Engineer: An arginine sits on a strand of this target, next to a loop leucine and near a tryptophan. That site belongs to a DUF551 domain-containing protein from Pontibacter, and our binder is an antibody Fv.

Target, possibly a single domain: MNKEWIPSSEQLPELRQNILATIDEHGHPTVVACWYVGDNRIKMDSSPNAKTYDFSIVKAWIPFPKPYMELEPK

Starting Fv: VH: QVQLQESGPGLVKPSQTLSLSCTVSGGSITTSGLYWSWIRQYPGKGLEWIGYISYSGRTRYNPSLKSRITISQHTSENQFSLKLNSVTVADTAVYYCARLNNGEDDTFGFDIWGQGTMVTVSS VL: QSVLTQPPSASGSPGQSVTISCTGTSSDIGYIDYVSWYQHHPGKAPKLIISEVSNRPSGVPDRFSGSKSGNTASLTVSGLQAEDEAEYYCSSLTYTNVFVFGGGTKLTVL

Structure prediction before any mutation:
């Protein structure tokens, strides 16, 4: 993946955008898949009642990539 | 009960700016987690999302219309507005304002709509 | 044209079930959990009846249900009643974070 990470201080994700997020756990950066659910909150699970977390734990993010797809007729 | 009502002119000439207002009653447009949206319905076609403004004033616009749209918050009147520049006959539609509920009570979607207002673009 | 494809009409007799389809791409439907359905009676405001594929907002009768398989979302109305006669629209928040809609389905109760 050759995308540049977007620092959270520069730009917030769009409402309900699926992202890869760098979070800092105990001094160790970890990449997680999550959704930006607005209100400076993220979800790690897509279910409606999933726990939300403060977006401040995200140091940088990129849009979640589209899945690899075989060549398909249009 | 929260209610939304569109207001504005029903007839606009080509090349002019379409200006609409949505008055919200029974709730505040600055309530956290709520997004205030414009959606239009073409004659003989489906619905098209125009854009929204969040409770905090952050906007997002449909890329197909982005250069012509301004959505604004008017918190003292509890209103939000749409300006669509440089209209043509193709902009003739019923225009709705709608509240986008962002997950409160397990709901993500446009859960409250106005009645709609017909806007005709014609010479 | 509408981004999502719905049949223009559907019909059923009282007490029967009708399913309305909503077809898009993997980016519009297949990989998307933010699919919703709206009921619109002429002269009234649209009403949200299904959110996030299958969730029924409070106050919506349980005879309305939603599902998704592949690139097609479906709304099923069981136990049809006369008041179910309306236009039904699907919507999705796509992979590029744009709300898109179907062209609508006019449901007739015979």
């Amino acid at each position: 993946m050759n995308k540049e990470w977007i620092p959270s201080s520069e730009q917030l994700p769009e409402l309900r955008q699926n992202i890869l997020a760098t979070i800092d756990e105990h001094g160790h950066p970890t990449v997680v898949a999550c959704w930006y659910v607005g209100d400076n909150r993220i979800k790690m699970d897509s279910s409606p009642n999933a726990k939300t977390y403060d977006f401040s734990i995200v140091k940088a993010w990129i849009p979640f990539p589209k899945p690899y797809m075989e060549l398909e007729p249009k | 009960q929260v209610q939304l009502q569109e207001s504005g002119p029903g007839l606009v000439k080509p090349s002019q700016t379409l200006s609409l207002s949505c008055t919200v009653s029974g709730g505040s447009i600055t309530t956290s987690g709520l997004y205030w949206s414009w959606i239009r319905q073409y004659p003989g076609k489906g619905l098209e999302w125009i854009g929204y403004i969040s409770y905090s004033g952050r906007t997002r616009y449909n890329p197909s219309l982005k250069s012509r749209i301004t959505i604004s918050q008017h918190t003292s009147e509890n209103q939000f507005s749409l300006k669509l520049n440089s209209v043509t006959v193709a902009d003739t539609a019923v225009y709705y304002c709608a509240r986008l509920n962002n997950g409160e009570d397990d709901t993500f979607g446009f859960d409250i709509w106005g009645q709609g207002t017909m806007v005709t673009v014609s010479s | 044209q509408s981004v999502l494809t719905q049949p223009p009409s559907a019909s059923g007799s009282p007490g029967q079930s009708v399913t309305i389809s909503c077809t898009g791409t993997s980016s519009d439907i297949g990989y998307i959990d933010y699919v919703s359905w709206y009921q619109h009676h002429p002269g009234k405001a649209p009403k949200l009846i299904i959110s996030e594929v299958s969730n029924r907002p409070s106050g919506v009768p349980d005879r309305f249900s939603g599902s998704k398989s592949g690139n097609t979302a479906s709304l099923t109305v069981s136990g049809l009643q006369a008041e179910d006669e309306a236009e039904y629209y699907c919507s999705s928040l796509t992979y590029t974070n744009v709300f898109v809609f179907g062209g609508g389905t006019k449901l007739t109760v015979l």

Analyst: That arginine is target Arg16, and its neighbours are Leu15 and Trp35. HC and LC mark the binder's heavy and light chains, each numbered sequentially. Every structure and outcome here is computed by comparing predicted interfaces, and none is measured.

Engineer: The first candidate combines HC Arg58Ser, LC Ser27Asp and LC Leu93Val. HC Arg58 forms a salt bridge with target Glu14, rests on Leu12 and hydrogen-bonds to the Leu12 and Pro13 backbone. LC Ser27 grazes target Lys66, and LC Leu93 lies against target Arg16. Gain, loss or wash?

Analyst: A predicted loss, with no reliable pose. Shortening the arginine and leucine could cost reach and packing, but the swaps come together, so none can be blamed alone. The starting design remains the current lead.

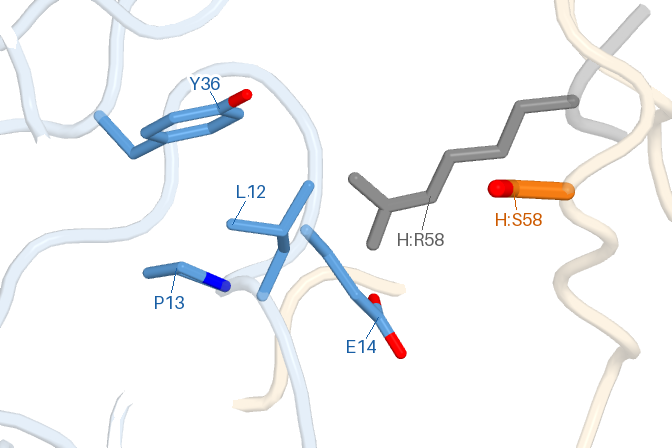
HC Arg58Ser near target Leu12, Pro13, Glu14 and Tyr36, with the old side chain gray, the new one orange and target residues blue. Dashes in these pictures mark polar contacts in a single prediction; the text goes by what most predictions agree on, which may be fewer bonds.

Engineer: HC Tyr52, in CDR-H2, presses against target Leu15. Is HC Tyr52Leu likely to hurt?

Analyst: Yes, it likely does, and we drop it. The complex cannot be placed confidently. Leucine is hydrophobic too, so the inference is that target Leu15 prefers the ring's broad, flat face.

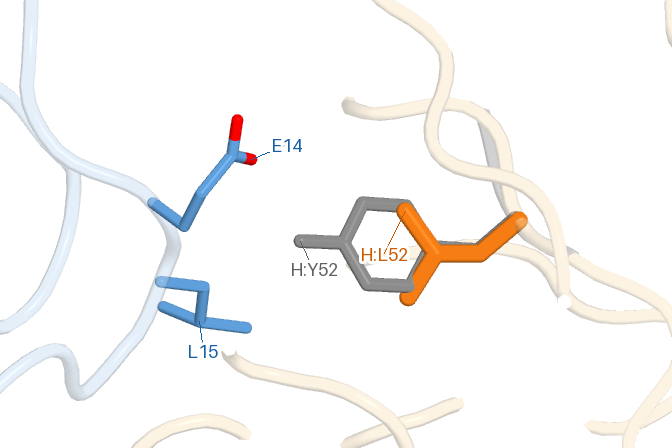
HC Tyr52Leu laid onto the earlier pose, with target Glu14 and Leu15.

Engineer: HC Gly103, in CDR-H3, only brushes target Arg16. After HC Gly103Asp, how well does the Fv bind?

Analyst: About as well as before, by prediction. An acid might pair with a nearby arginine, but this one finds no lasting partner. The current lead stands.

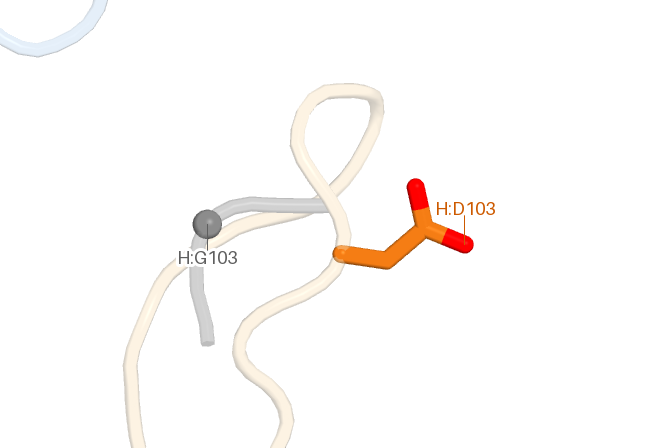
HC Gly103Asp, with the old binder laid onto the new pose and no target residue close enough to draw.

Engineer: Evaluate HC Tyr35Arg, HC Gly103Ala and LC Tyr34Trp together. HC Tyr35 rests on target Leu15, HC Gly103 skims target Arg16, and LC Tyr34, in CDR-L1, lies against target Arg16 and Trp35.

Analyst: This candidate is predicted to outperform the start and becomes the current lead, with all three swaps. HC Arg35 keeps the Leu15 contact and adds a salt bridge to target Asp39. HC Ala103 grazes target Arg41. LC Trp34 keeps the tyrosine's partners, reaches target Ser46 and hydrogen-bonds to the Arg16 backbone.

Elsewhere, HC Asn102 gains a hydrogen bond to target Asp39 while HC Ser32 loses its own, and HC Arg58 lets go of the target backbone. LC Asp33 now packs against target Ser46, and LC Leu93 against target Leu15. The added charge pair and larger ring are both plausible contributors, but this candidate cannot separate them.

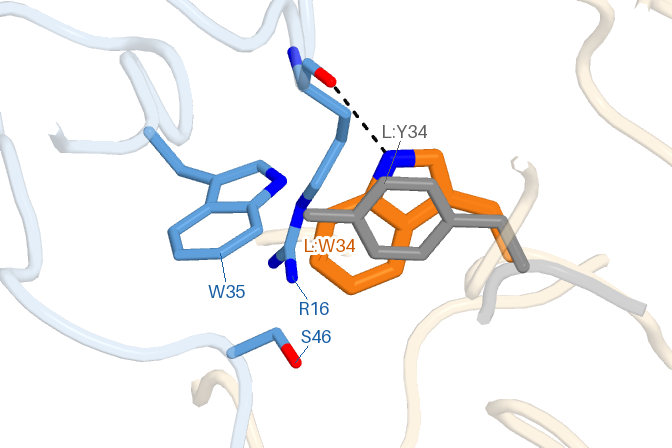
LC Tyr34Trp with target Arg16, Trp35 and Ser46.

Engineer: HC Ala103 has just that light touch on target Arg41. Quick check on HC Ala103Asp: gain, loss or wash?

Analyst: A large predicted loss, with no dependable pose, so alanine stays. Aspartate here was neutral in the starting design, so its effect seems to depend on its surroundings. The contacts don't explain the difference.

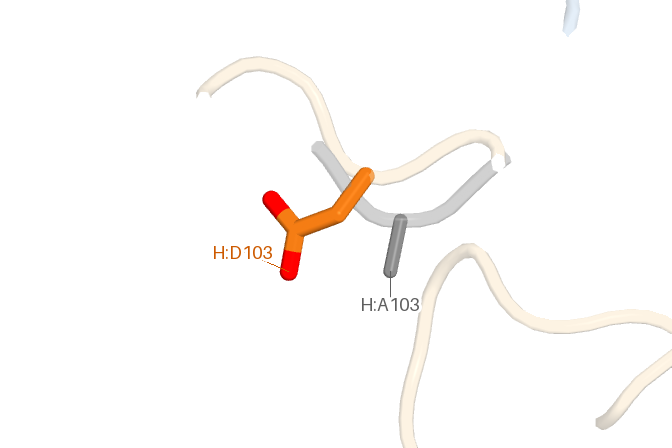
HC Ala103Asp, with no target residue close enough to draw.

Engineer: LC Trp34 covers target Arg16, Trp35 and Ser46 and bonds to the Arg16 backbone. Would LC Trp34Phe hurt the interaction?

Analyst: Yes, badly, according to the prediction, and we keep tryptophan. No trustworthy pose emerges. Phenylalanine is smaller and has no ring NH to donate a hydrogen bond, which may matter here.

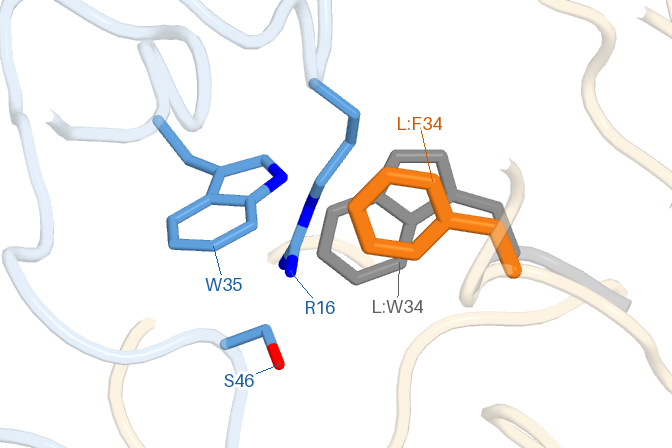
LC Trp34Phe with target Arg16, Trp35 and Ser46.

Engineer: LC Tyr95, in CDR-L3, hydrogen-bonds to the backbone of target Phe64 and leans on Lys66. How is binding after LC Tyr95Arg?

Analyst: Predicted to be far weaker, with the pose uncertain. The swap trades a rigid ring for a flexible positive side chain beside a target lysine, so lost packing and repulsion are both possible. We leave it out.

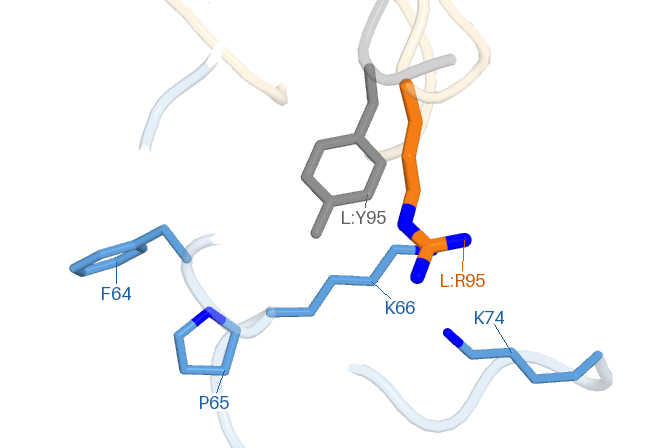
LC Tyr95Arg laid onto the earlier pose, with target Phe64, Pro65, Lys66 and Lys74.

Engineer: Compare HC Tyr55Phe, HC Leu100Thr and LC Tyr31Arg, as one candidate, with the current lead. HC Tyr55 both packs against and hydrogen-bonds to target Asp39, HC Leu100 just reaches target Leu15, and LC Tyr31 sits on target Pro67.

Analyst: It is predicted to underperform by a wide margin, and none of the swaps is kept. There is no convincing pose to inspect. Losing a hydroxyl at target Asp39 or a ring against the proline could each be costly, but their shares are unknown.

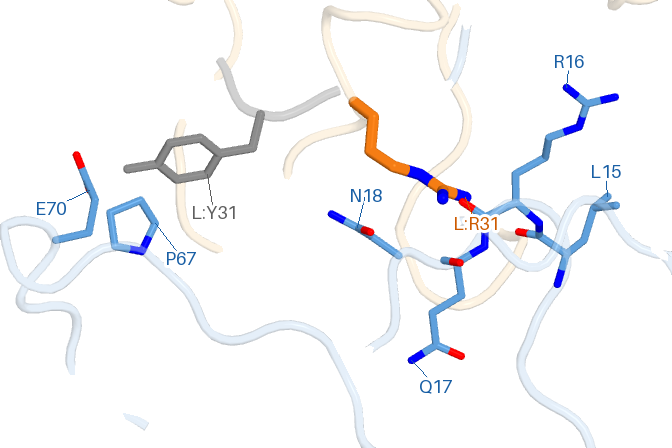
LC Tyr31Arg laid onto the earlier pose, with target residues including Arg16, Gln17, Pro67 and Glu70.

Engineer: HC Ser56, in CDR-H2, has no consistent contact with the target. Is HC Ser56Asp a gain, a loss or a wash?

Analyst: A predicted gain, and it joins the current lead. The aspartate has no consistent contact either, though LC Glu52 now meets target Pro48. The effect may be indirect, since the contacts offer no clear cause.

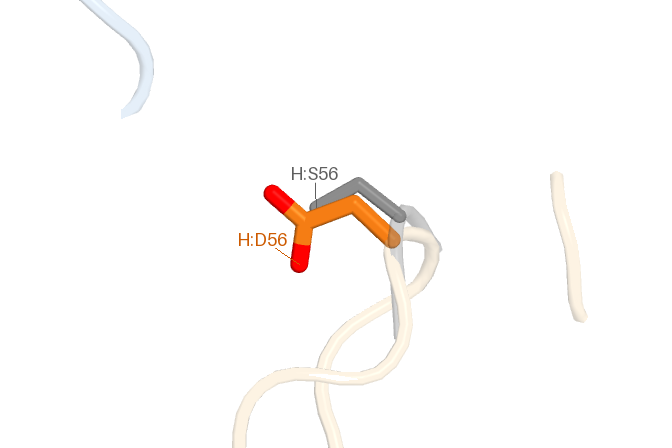
HC Ser56Asp, with no target residue close enough to draw.

Engineer: LC Trp34 still spans target Arg16, Trp35 and Ser46, with its bond to the Arg16 backbone. Is restoring the original residue, LC Trp34Tyr, likely to do harm?

Analyst: Yes, the predicted harm is large, so tryptophan stays. Tyrosine still lies against target Arg16 and Trp35, but the backbone bond and Ser46 contact go, and LC Leu93 slips off target Leu15. This isolates one of the earlier three swaps and suggests that the indole's size and NH matter in the current lead.

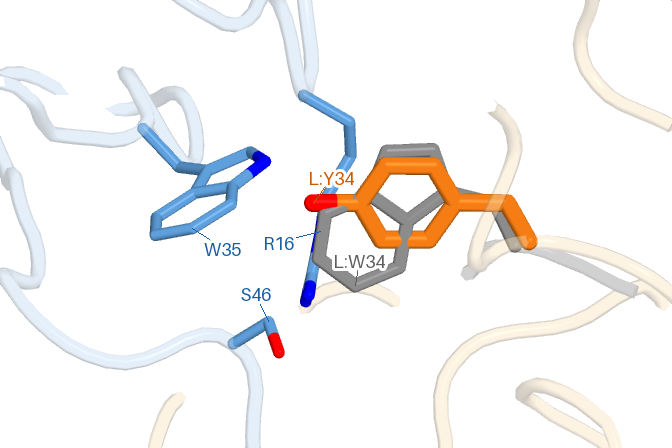
LC Trp34Tyr with target Arg16, Trp35 and Ser46.

Engineer: LC Leu93, in CDR-L3, nestles against target Leu15 and Arg16. After LC Leu93Asp, how well does it bind?

Analyst: Much less well, the prediction says, with no settled pose, and the swap is discarded. Although target Arg16 is positive, this spot probably needs nonpolar bulk, and burying a charge beside target Leu15 would be costly. The earlier loss involving valine fits that reading without proving it.

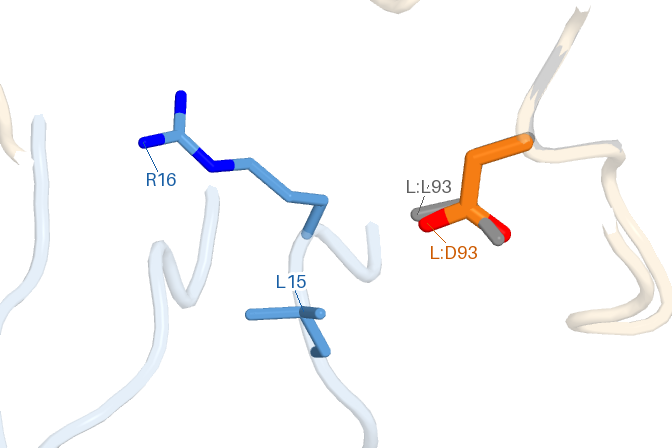
LC Leu93Asp laid onto the earlier pose, with target Leu15 and Arg16.

Engineer: Evaluate LC Trp34Pro, which replaces that same indole on target Arg16, Trp35 and Ser46.

Analyst: It probably underperforms the current lead, which we keep. Proline makes only glancing contact with target Arg16, while LC Glu52 gains a salt bridge to target Lys43. Losing the indole is again the likely cost. The contacts don't establish why the predicted drop is smaller than with phenylalanine or tyrosine.

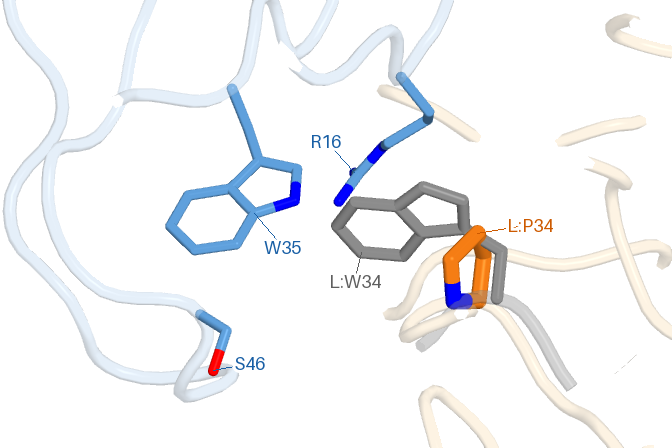
LC Trp34Pro with target Arg16, Trp35 and Ser46.

Engineer: LC Ile32, in CDR-L1, makes no lasting target contact. Quick check on LC Ile32Met: gain, loss or wash?

Analyst: A predicted gain, and this becomes the current lead. Methionine settles against target Trp35. LC Tyr31 also picks up target Lys66, while LC Ser27 loses a hydrogen bond to that lysine. The longer, unbranched side chain probably reaches an aromatic surface that isoleucine cannot.

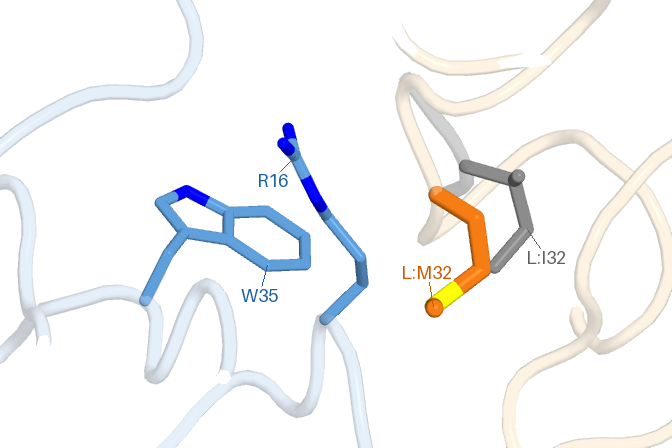
LC Ile32Met with target Arg16 and Trp35.

Engineer: HC Leu34, in CDR-H1, has no regular partner on the target. Would HC Leu34Tyr hurt?

Analyst: No, the predicted interaction stays about the same, and leucine remains. Tyrosine finds no partner either, so this position seems to contribute little directly.

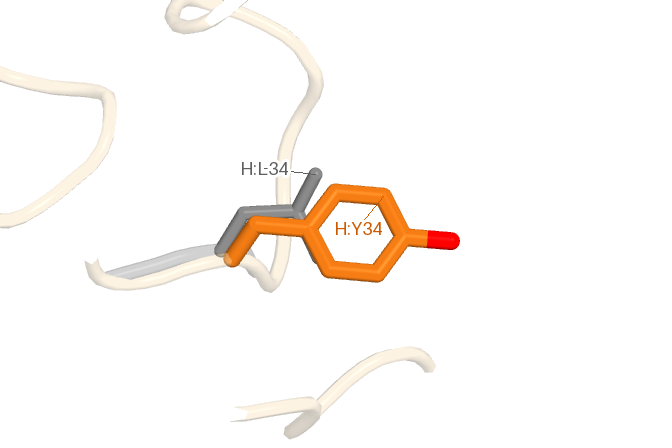
HC Leu34Tyr, with no target residue close enough to draw.

Engineer: Next door, HC Gly33 lightly touches target Asp39. How is binding after HC Gly33His?

Analyst: Expected to be much as before, so we keep glycine. Histidine does pack against target Asp39 and hydrogen-bond to it. That acid already has HC Arg35, Tyr55 and Asn102 around it, so another partner may add little.

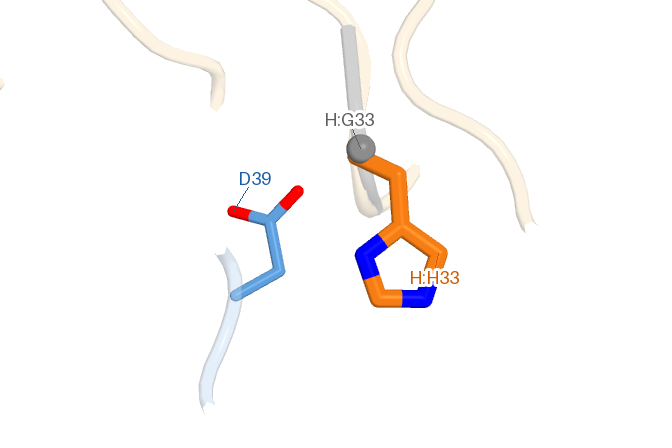
HC Gly33His with target Asp39.

Engineer: HC Arg58 now only skims target Leu12. Evaluate HC Arg58Tyr against the current lead.

Analyst: It probably matches the current lead and is not adopted. Tyrosine hydrogen-bonds to target Glu14, and HC Arg60 gains packing against the same residue. With HC Arg60 already supplying a salt bridge there, arginine at HC position 58 appears replaceable in this design.

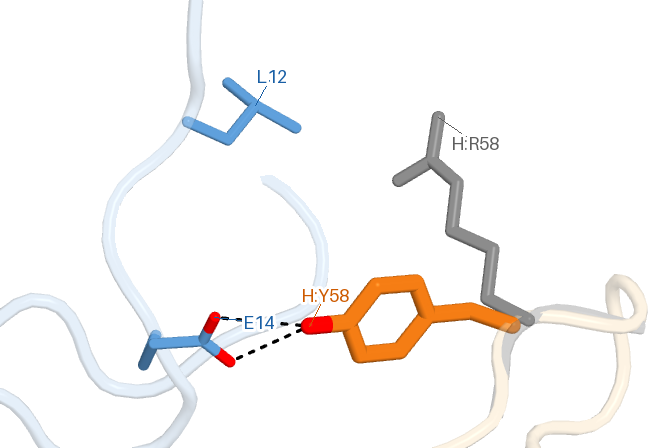
HC Arg58Tyr with target Leu12 and Glu14.

Engineer: HC Asn102, in CDR-H3, hydrogen-bonds to target Arg16, Asp39 and the Val37 backbone, and its own backbone bonds to target Arg41. Is HC Asn102Ala a gain, a loss or a wash?

Analyst: A large predicted loss, so asparagine stays. Alanine merely rests on target Leu15. LC Met32 leaves target Trp35, and LC Glu52 leaves target Pro48. HC Glu104 gains a salt bridge to target Arg41 and a hydrogen bond to Thr52, and LC Ser27 bonds to target Lys66 again, but these don't compensate. The amide, which both donates and accepts hydrogen bonds, probably holds this loop in register.

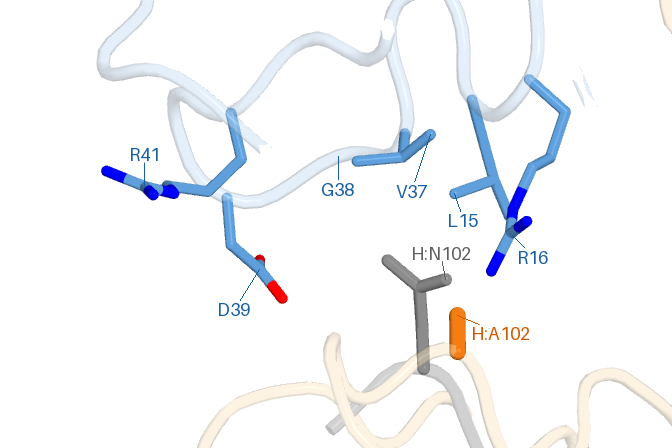
HC Asn102Ala with target Leu15, Arg16, Val37, Gly38, Asp39 and Arg41.

Engineer: Which design is best overall?

Analyst: The one carrying HC Tyr35Arg, Ser56Asp and Gly103Ala with LC Ile32Met and Tyr34Trp. Its predicted interface is confident and ranks far above the start, though real binding is unknown.

Final Fv: VH: QVQLQESGPGLVKPSQTLSLSCTVSGGSITTSGLRWSWIRQYPGKGLEWIGYISYDGRTRYNPSLKSRITISQHTSENQFSLKLNSVTVADTAVYYCARLNNAEDDTFGFDIWGQGTMVTVSS VL: QSVLTQPPSASGSPGQSVTISCTGTSSDIGYMDWVSWYQHHPGKAPKLIISEVSNRPSGVPDRFSGSKSGNTASLTVSGLQAEDEAEYYCSSLTYTNVFVFGGGTKLTVL

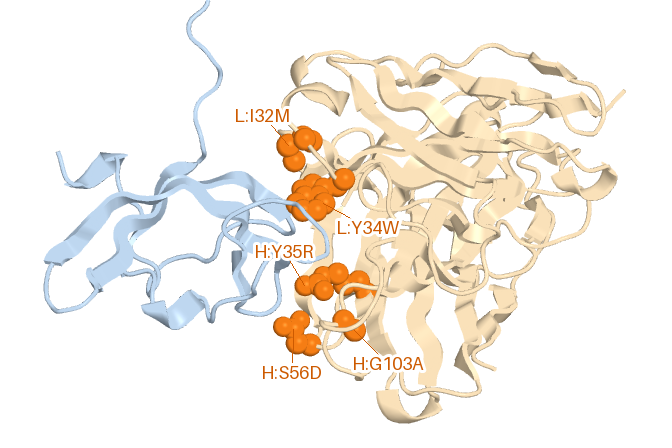
The final complex, with the target pale blue, the binder pale orange and side chains that differ from the start as orange spheres.

Engineer: What does this target want from a binder?

Analyst: The predictions favor enclosing target Leu15, Arg16 and Trp35 with aromatic and nonpolar side chains: tryptophan at LC 34, methionine at LC 32, leucine at LC 93 and tyrosine at HC 52. HC Phe108 also packs there, though no swap tests it. They favor an amide at HC 102 linking target Arg16, Val37 and Asp39, and tyrosine at LC 95 against the loop holding target Phe64 and Lys66.

The modelled pose also sets HC Arg35 and Tyr55 against target Asp39, HC Arg60 against Glu14, LC Glu52 against Arg16 and LC Tyr31 against Pro67, though their separate contributions are unknown. Aspartate at HC 56 is favored without a clear reason, while HC 33, 34 and 58 each tolerate the larger or aromatic side chain tried on its own.

The predictions argue against shrinking LC Trp34, removing the ring of HC Tyr52 or the amide of HC Asn102, and putting arginine at LC 95. They also disfavor aspartate at LC 93 or, in the later design, HC 103, even with a target arginine nearby.